Designing a minibinder against a NusG-like domain from Holdemania

An arginine on a beta strand marks this site, with a lysine and a second arginine nearby adding positive charge. The target is the NusG-like N-terminal domain-containing protein from Holdemania, possibly just one domain of it, and the binder is a helical protein of 66 residues.

Target sequence: MRWYFVEVEKHHEEDVLELMKSSPFEAFLPKKQRYFKKQVLVTWVERLLFPGTIMITSDFPQAEFTKQFNEWLSQHSDISQWIHLEEKEYFSLQEDERLFLNSLMNEQHVIPISTGFLNEKQLIVESGPLQGLESRIKKIDRHQRTAQVRFQICGQMMLLNLGLIVKQSD

Starting binder: GFEEKKQLAHDIFEQLAKFEKNDGEESTSERYKDAAKRVQGVTTLEELLQFAKDNMPKQVFEKFAQ

Folding the sequences together gives this model.
Amino acid sequence: MRWYFVEVEKHHEEDVLELMKSSPFEAFLPKKQRYFKKQVLVTWVERLLFPGTIMITSDFPQAEFTKQFNEWLSQHSDISQWIHLEEKEYFSLQEDERLFLNSLMNEQHVIPISTGFLNEKQLIVESGPLQGLESRIKKIDRHQRTAQVRFQICGQMMLLNLGLIVKQSD
Amino acid sequence: GFEEKKQLAHDIFEQLAKFEKNDGEESTSERYKDAAKRVQGVTTLEELLQFAKDNMPKQVFEKFAQ
């Protein structure tokens, strides 16, 4: 199983996902849960983890996936208008990268918000996908309720802001 | 009252702008900053709720409108 990144027109990711439900390709949008608060208004929102992309799952190696997907796109102008047809190749996550990223996600491919507290200025995550992964957190923002987490994506290091609530101490 | 609700909508748009900037969404952040300015010109609750519906994310609007 491989997850291929496909570049799509930004802000049309959900439109592409909906159109692909009638396709032979299984697609999803990786998302993260963020906490939004202003005064008494409290809600959780889902955010795209990789804006301007859609993930397509396949057992095909890169060359075969590229052939099959581009052939399908050539027959579906309603979708191909949102996908840059000039793209010749699609790259997948390495297996260890996919397994790690998937381990943080729920069944809807959403990384849930984590919660934790500070003990002697050290973060301890008590619930959520970042539990036990404190060493991967480069910094936290208690006001924005994020943890900046190190990821390897296609062999390159990236920093992604994931949802984290740090509970207030007495 | 209406003025407190309008001020809350303004503050929500300002926080949404910061939220989007934190996620690297500069153009969306600017749209929310613009919405924060424009909401100050709203004069009725009906207009305020419609403006919020048109300019807030659905999940945020649903909480705002309660």
């Amino acid at each position: 199983m491989r997850w291929y990144f496909v570049e799509v027109e930004k802000h049309h990711e959900e439109d592409v996902l909906e159109l692909m439900k009638s396709s032979p390709f299984e697609a999803f949008l990786p998302k993260k849960q963020r906490y939004f608060k202003k005064q008494v208004l409290v809600t959780w929102v889902e955010r795209l983890l990789f804006p301007g992309t859609i993930m397509i799952t396949s057992d095909f190696p890169q060359a075969e996936f590229t052939k099959q997907f581009n052939e399908w796109l050539s027959q579906h102008s309603d979708i191909s208008q949102w996908i840059h047809l000039e793209e010749k190749e699609y790259f997948s996550l390495q297996e260890d990268e996919r397994l790690f990223l998937n381990s943080l996600m729920n069944e809807q491919h959403v990384i849930p918000i984590s919660t934790g507290f500070l003990n002697e200025k050290q973060l301890i995550v008590e619930s959520g996908p970042l539990q036990g992964l404190e060493s991967r957190i480069k910094k936290i923002d208690r006001h924005q309720r994020t943890a900046q987490v190190r990821f390897q994506i296609c062999g390159q290091m990236m920093l992604l802001n994931l949802g984290l609530i740090v509970k207030q101490s007495d | 009252g209406f003025e407190e609700k309008k001020q809350l909508a303004h503050d929500i748009f300002e926080q949404l702008a910061k939220f989007e900037k934190n996620d690297g969404e500069e153009s969306t952040s600017e749209r929310y900053k613009d919405a924060a300015k424009r909401v100050q010109g709203v004069t009725t609750l009906e207009e305020l709720l419609q403006f919020a519906k048109d300019n807030m994310p659905k999940q945020v609007f649903e909480k705002f409108a309660q």

Every structure and every shift in binding described here comes from computation, with no measurement to confirm it. Each step edits the best design so far, called the incumbent, and is judged against it.

The first step is Glu20Met, in the binder's first helix, where the glutamate forms a salt bridge with the target's Arg47. Predicted affinity is lower, and the starting design stays. The variant cannot be placed reliably on the target, plausibly because neutral methionine cannot pair with the arginine's charge.

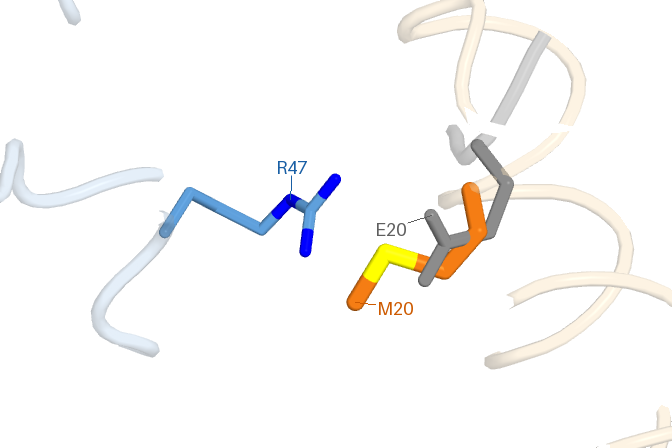
Glu20Met beside Arg47, with the old side chain gray, the new one orange and target residues blue. In every panel, a dashed line is a polar contact in that particular model; a bond that most other predictions lack is treated as absent in the text.

Next comes Thr28Tyr, in the second helix, where threonine only grazes the target's His11. Predicted affinity is higher, and this design becomes the incumbent. Tyrosine lies against target residues Lys10, His11 and Pro51 and hydrogen-bonds to Glu13. Its ring and hydroxyl appear to reach surface that threonine cannot. Elsewhere, the binder's Asn22, Asp23 and Ser27 gain hydrogen bonds, while its Glu25 loses a salt bridge to Lys10.

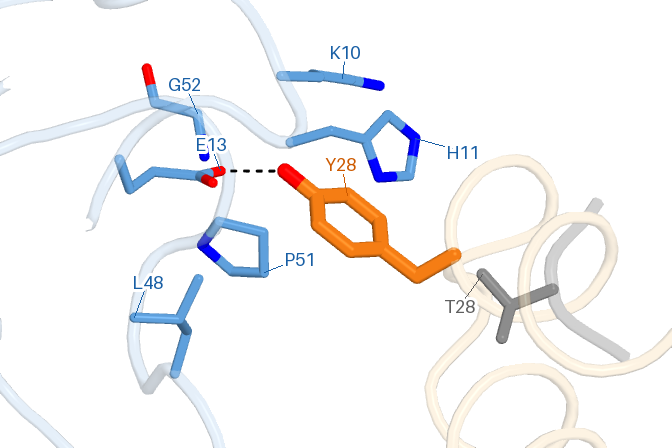
Thr28Tyr among the target's Lys10, His11, Glu13, Leu48, Pro51 and Gly52.

Leu16Ala/Phe64Leu changes a first-helix leucine resting on the target's Phe36 and a fourth-helix phenylalanine brushing its Leu41. The pair gives much lower predicted affinity and is dropped. No dependable pose emerges. Smaller side chains could uncover Phe36 or loosen the binder's own core, but the two effects cannot be separated.

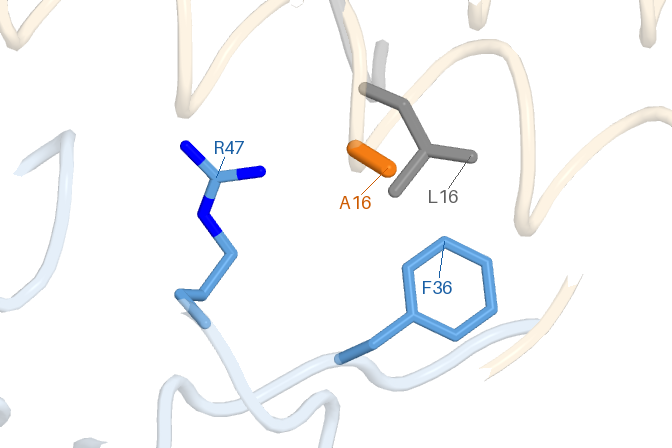
Leu16Ala with the target's Phe36 and Arg47.

In Leu8Ile/Gln59Ala, the old leucine packs against the target's Gln39, and the old glutamine, in the fourth helix, skims the strand from Thr43 to Glu46. Predicted affinity falls, so neither edit is kept. Isoleucine hardly reaches Gln39, alanine skims only Thr43 and Trp44, and the binder's Phe19 loses contact with Arg34 and Arg47. Thinner packing may be the cause.

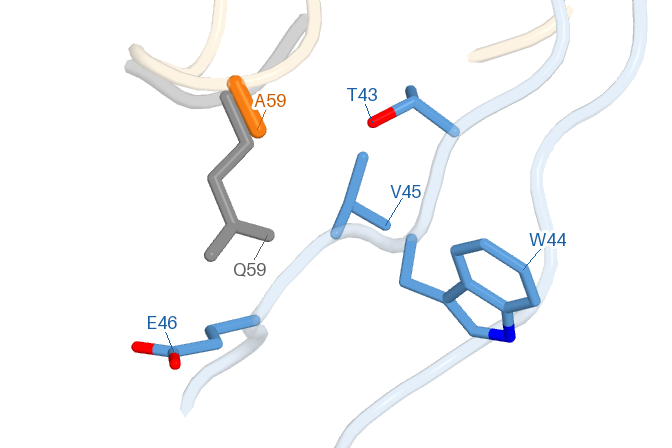
Gln59Ala alongside the target's Thr43, Trp44, Val45 and Glu46.

Glu20Phe/Asp23Pro replaces two acids in the first helix. Glu20 pairs with the target's Arg47, while Asp23 pairs with Lys32 and Arg47 and hydrogen-bonds to Asn161. Predicted affinity is far lower, and the incumbent stands. The variant finds no reliable position. Both negative charges facing the basic patch are gone, and proline may also distort the helix.

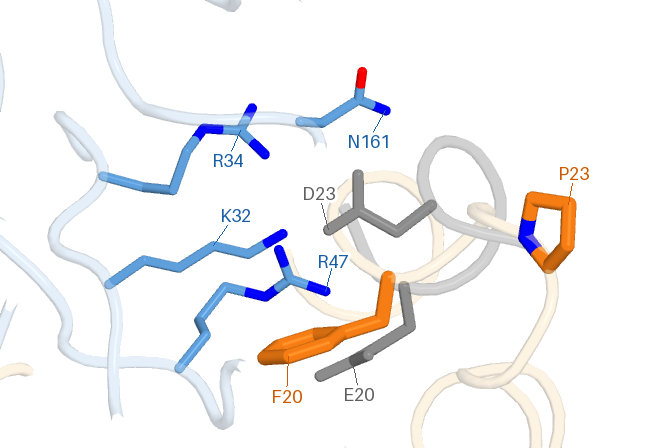
Glu20Phe/Asp23Pro overlaid on the incumbent's pose, near the target's Lys32, Arg34, Arg47 and Asn161.

The following step, Glu25Arg/Phe64Tyr, alters a loop glutamate lying on the target's Pro51 and the phenylalanine at the edge of Leu41. Predicted affinity is essentially unchanged, and the incumbent is retained. Arginine keeps the Pro51 contact and hydrogen-bonds to the backbone of Leu48, but sits near the positive Lys32 and Arg47, so gain and repulsion may cancel. Tyrosine still only brushes Leu41.

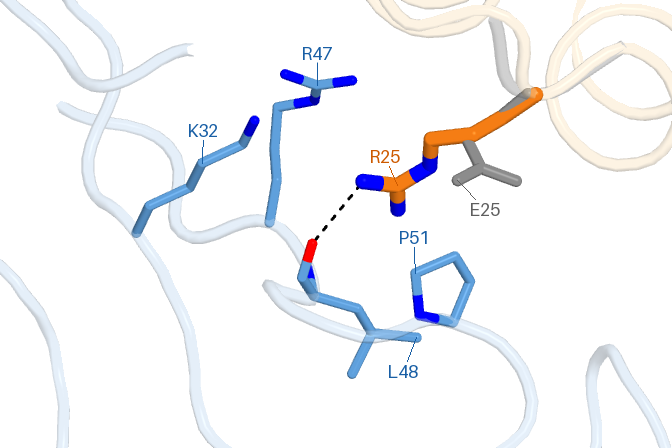
Glu25Arg with the target's Lys32, Arg47, Leu48 and Pro51.

Phe64Met changes that same phenylalanine alone, with its faint contact to the target's Leu41. The edit lowers predicted affinity and is set aside. Methionine touches Leu41 just as lightly, and the binder's Asp11 even gains a hydrogen bond to Gln39, so the contacts do not explain the result.

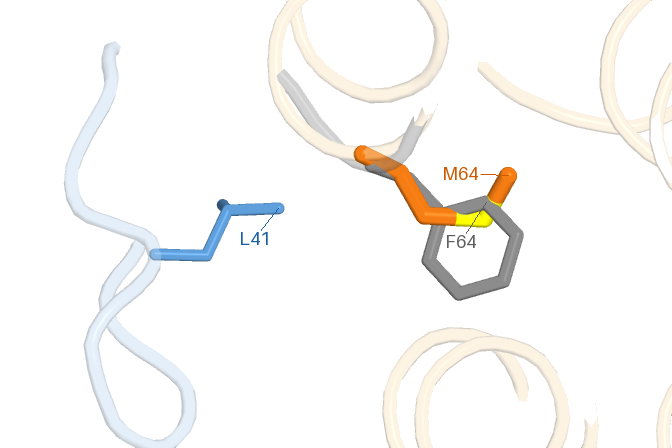
Phe64Met next to the target's Leu41.

Asp23Gln/Tyr28Lys replaces the aspartate engaging the target's Lys32, Arg47 and Asn161, and the tyrosine spanning Lys10, His11, Glu13 and Pro51. Predicted affinity drops sharply, and both edits are discarded. The binding geometry is left uncertain. Glutamine cannot form salt bridges, and lysine puts a positive charge near Lys10 in place of a ring, so either could be responsible.

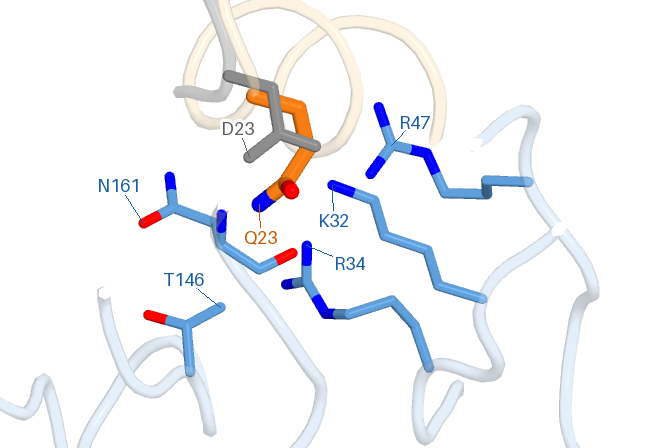
Asp23Gln overlaid on the incumbent's pose, with the target's Lys32, Arg34, Arg47, Thr146 and Asn161.

With Lys63Trp, the edited residue is a fourth-helix lysine lying across the target's Leu41 and Thr43. The result is much lower predicted affinity, leaving the incumbent in place. Tryptophan contacts Leu41 but not Thr43, and the binder's Ile12 loses its contact with Lys38. A broad, rigid ring probably fits here less well than a slender, flexible chain.

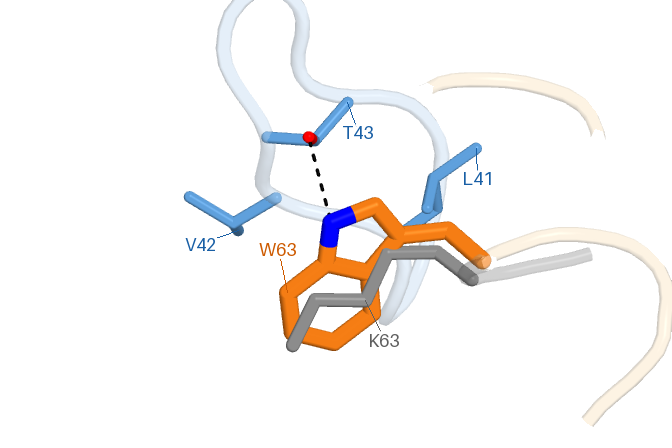
Lys63Trp against the target's Leu41, Val42 and Thr43.

Now consider Phe19Asp/Val39Asn. The first-helix phenylalanine packs against the target's Arg34, Phe36, Val45 and Arg47, while the second-helix valine has no consistent target contact. Predicted affinity is much higher, and both edits pass into the new incumbent. Asp19 makes a hydrogen bond with Arg47 that involves the backbone, Asn39 stays off the target, and the binder's Glu20 now packs against Arg47 too. An acid may suit these basic surroundings better than a ring, although this step cannot divide the credit between the edits.

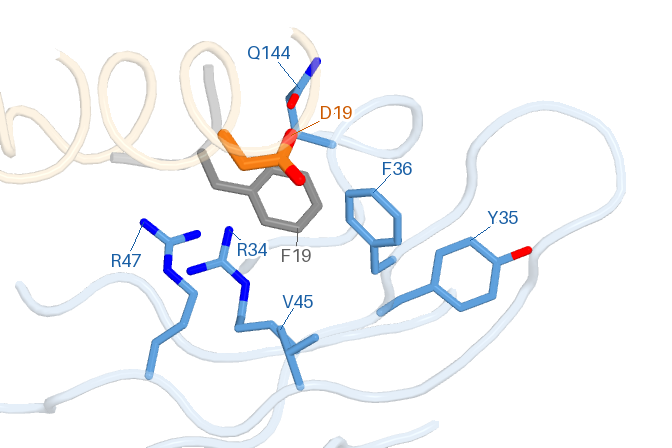
Phe19Asp amid the target's Arg34, Tyr35, Phe36, Val45, Arg47 and Gln144.

Glu25Pro/Tyr28Ala replaces the glutamate on the target's Pro51 and the tyrosine that touches Lys10, His11, Leu48 and Pro51 and bonds to Glu13. Predicted affinity comes out lower, and the pair is not kept. Neither new residue holds a steady target contact, and the binder's Glu20, Asp23 and Ser27 lose polar interactions. Removing the ring may unseat this region, though proline could also reshape the loop.

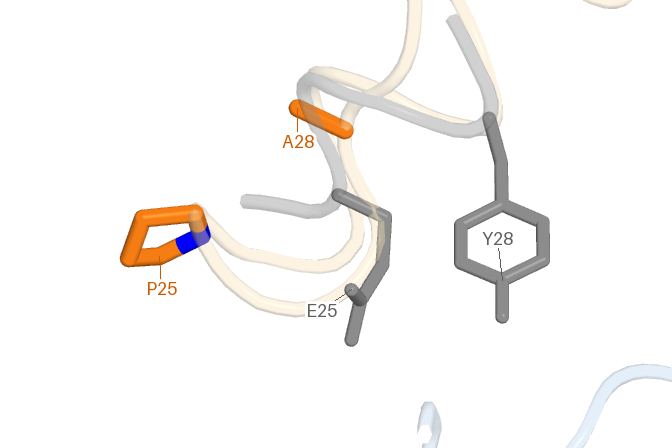
Glu25Pro/Tyr28Ala with the earlier binder overlaid on the new pose and no target residue near enough to draw.

Glu20Asp shortens by one methylene the side chain that both packs and pairs with the target's Arg47. Predicted affinity is lower, so glutamate stays. Aspartate preserves the salt bridge but loses the packing, which suggests that length matters here as well as charge.

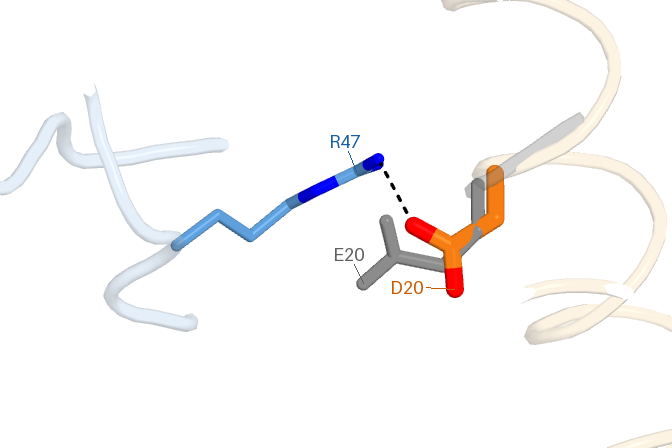
Glu20Asp facing the target's Arg47.

Glu20Pro/Asp23Ala exchanges that glutamate on Arg47 and the aspartate now engaging the target's Lys32, Arg34, Arg47 and Asn161. The variant has far lower predicted affinity and is dropped. It yields no trustworthy pose. Lost charge pairing is a likely reason, perhaps compounded by proline within the helix.

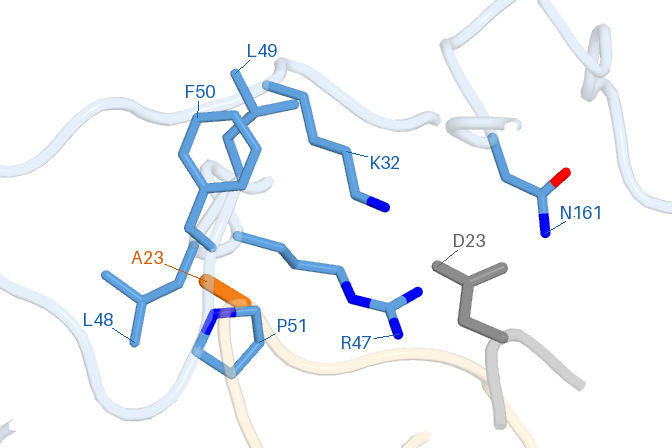
Asp23Ala overlaid on the incumbent's pose, near the target's Lys32, Arg47, Leu48, Phe50, Pro51 and Asn161.

Asp19Gly strips the side chain from the residue linked to the target's Arg47 by a backbone hydrogen bond. Predicted affinity falls steeply, and aspartate is retained. That bond survives, but the binder's Asp11 loses its hydrogen bond to Gln39, and its Gln15 no longer packs on Lys38. The aspartate side chain therefore seems to matter, perhaps through its charge, or because glycine makes the helix less stable.

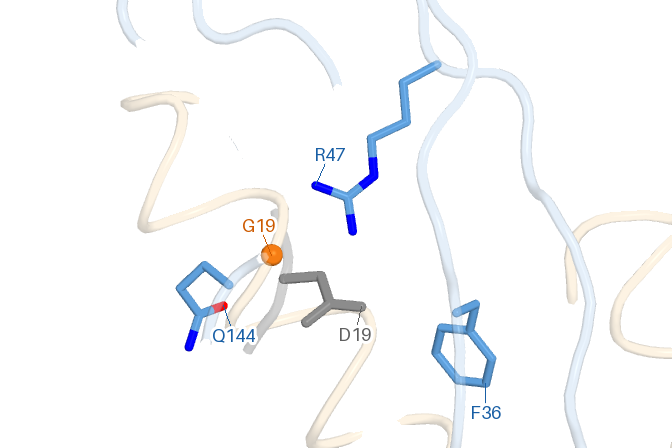
Asp19Gly with the target's Phe36, Arg47 and Gln144.

Arg31Asp reverses the charge of a second-helix residue that rests against the target's His11 and hydrogen-bonds to it. Lower predicted affinity keeps this edit out. Aspartate maintains both interactions, while the binder's Pro57 loses contact with Val45. The local contacts offer no clear explanation.

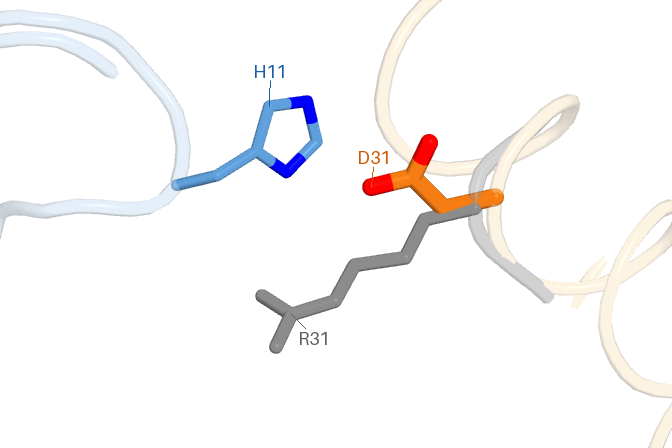
Arg31Asp beside the target's His11.

Leu8Phe/Ala35Leu enlarges the first-helix leucine on the target's Gln39 and a second-helix alanine with no steady target contact. Predicted affinity rises, and both edits are carried forward. Phenylalanine spreads over Lys38, Gln39 and Leu41, and the binder's Val60 gains contact with Leu41. Leu35 remains off the target. The wider packing is a plausible cause, but Leu35 may contribute through the binder's own fold.

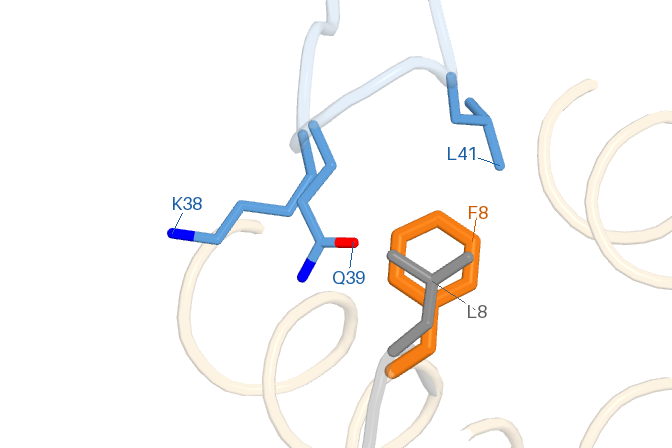
Leu8Phe against the target's Lys38, Gln39 and Leu41.

This design is the best overall. It carries Leu8Phe/Phe19Asp/Thr28Tyr/Ala35Leu/Val39Asn, has a confidently modelled interface, and its predicted affinity is much higher than that of the start.

Final binder: GFEEKKQFAHDIFEQLAKDEKNDGEESYSERYKDLAKRNQGVTTLEELLQFAKDNMPKQVFEKFAQ

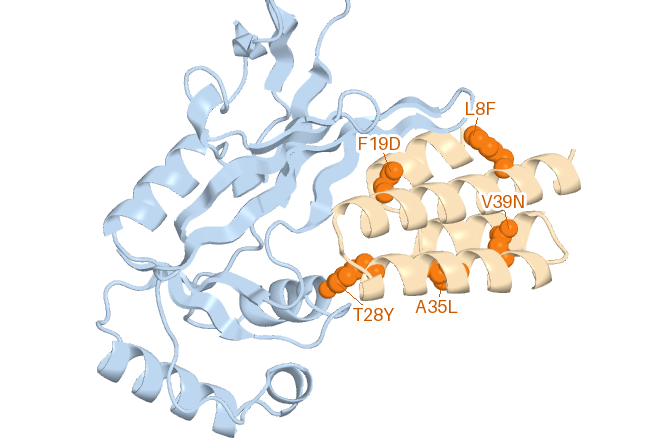
The whole final complex, with the target pale blue, the binder pale orange and side chains that differ from the start as orange spheres.

The predictions favor acids facing the target's Lys32, Arg34 and Arg47: aspartate at binder positions 19 and 23, and glutamate at 20, long enough to pack as well as pair. They also favor tyrosine at 28, covering the target's Lys10, His11 and Pro51 and bonding to Glu13, with arginine at 31 beside His11. Around the target's Phe36, Lys38 and Leu41, the best design supplies nonpolar packing from Phe8, Ile12, Leu16 and Val60, with the flexible Lys63 reaching Thr43. Support for positions 8, 16 and 23 comes only from paired edits, and positions 12 and 60 are untested. The predictions argue against neutralizing the acids, putting glycine or proline in that part of the first helix, giving up the ring at 28, and placing tryptophan at 63 or methionine at 64.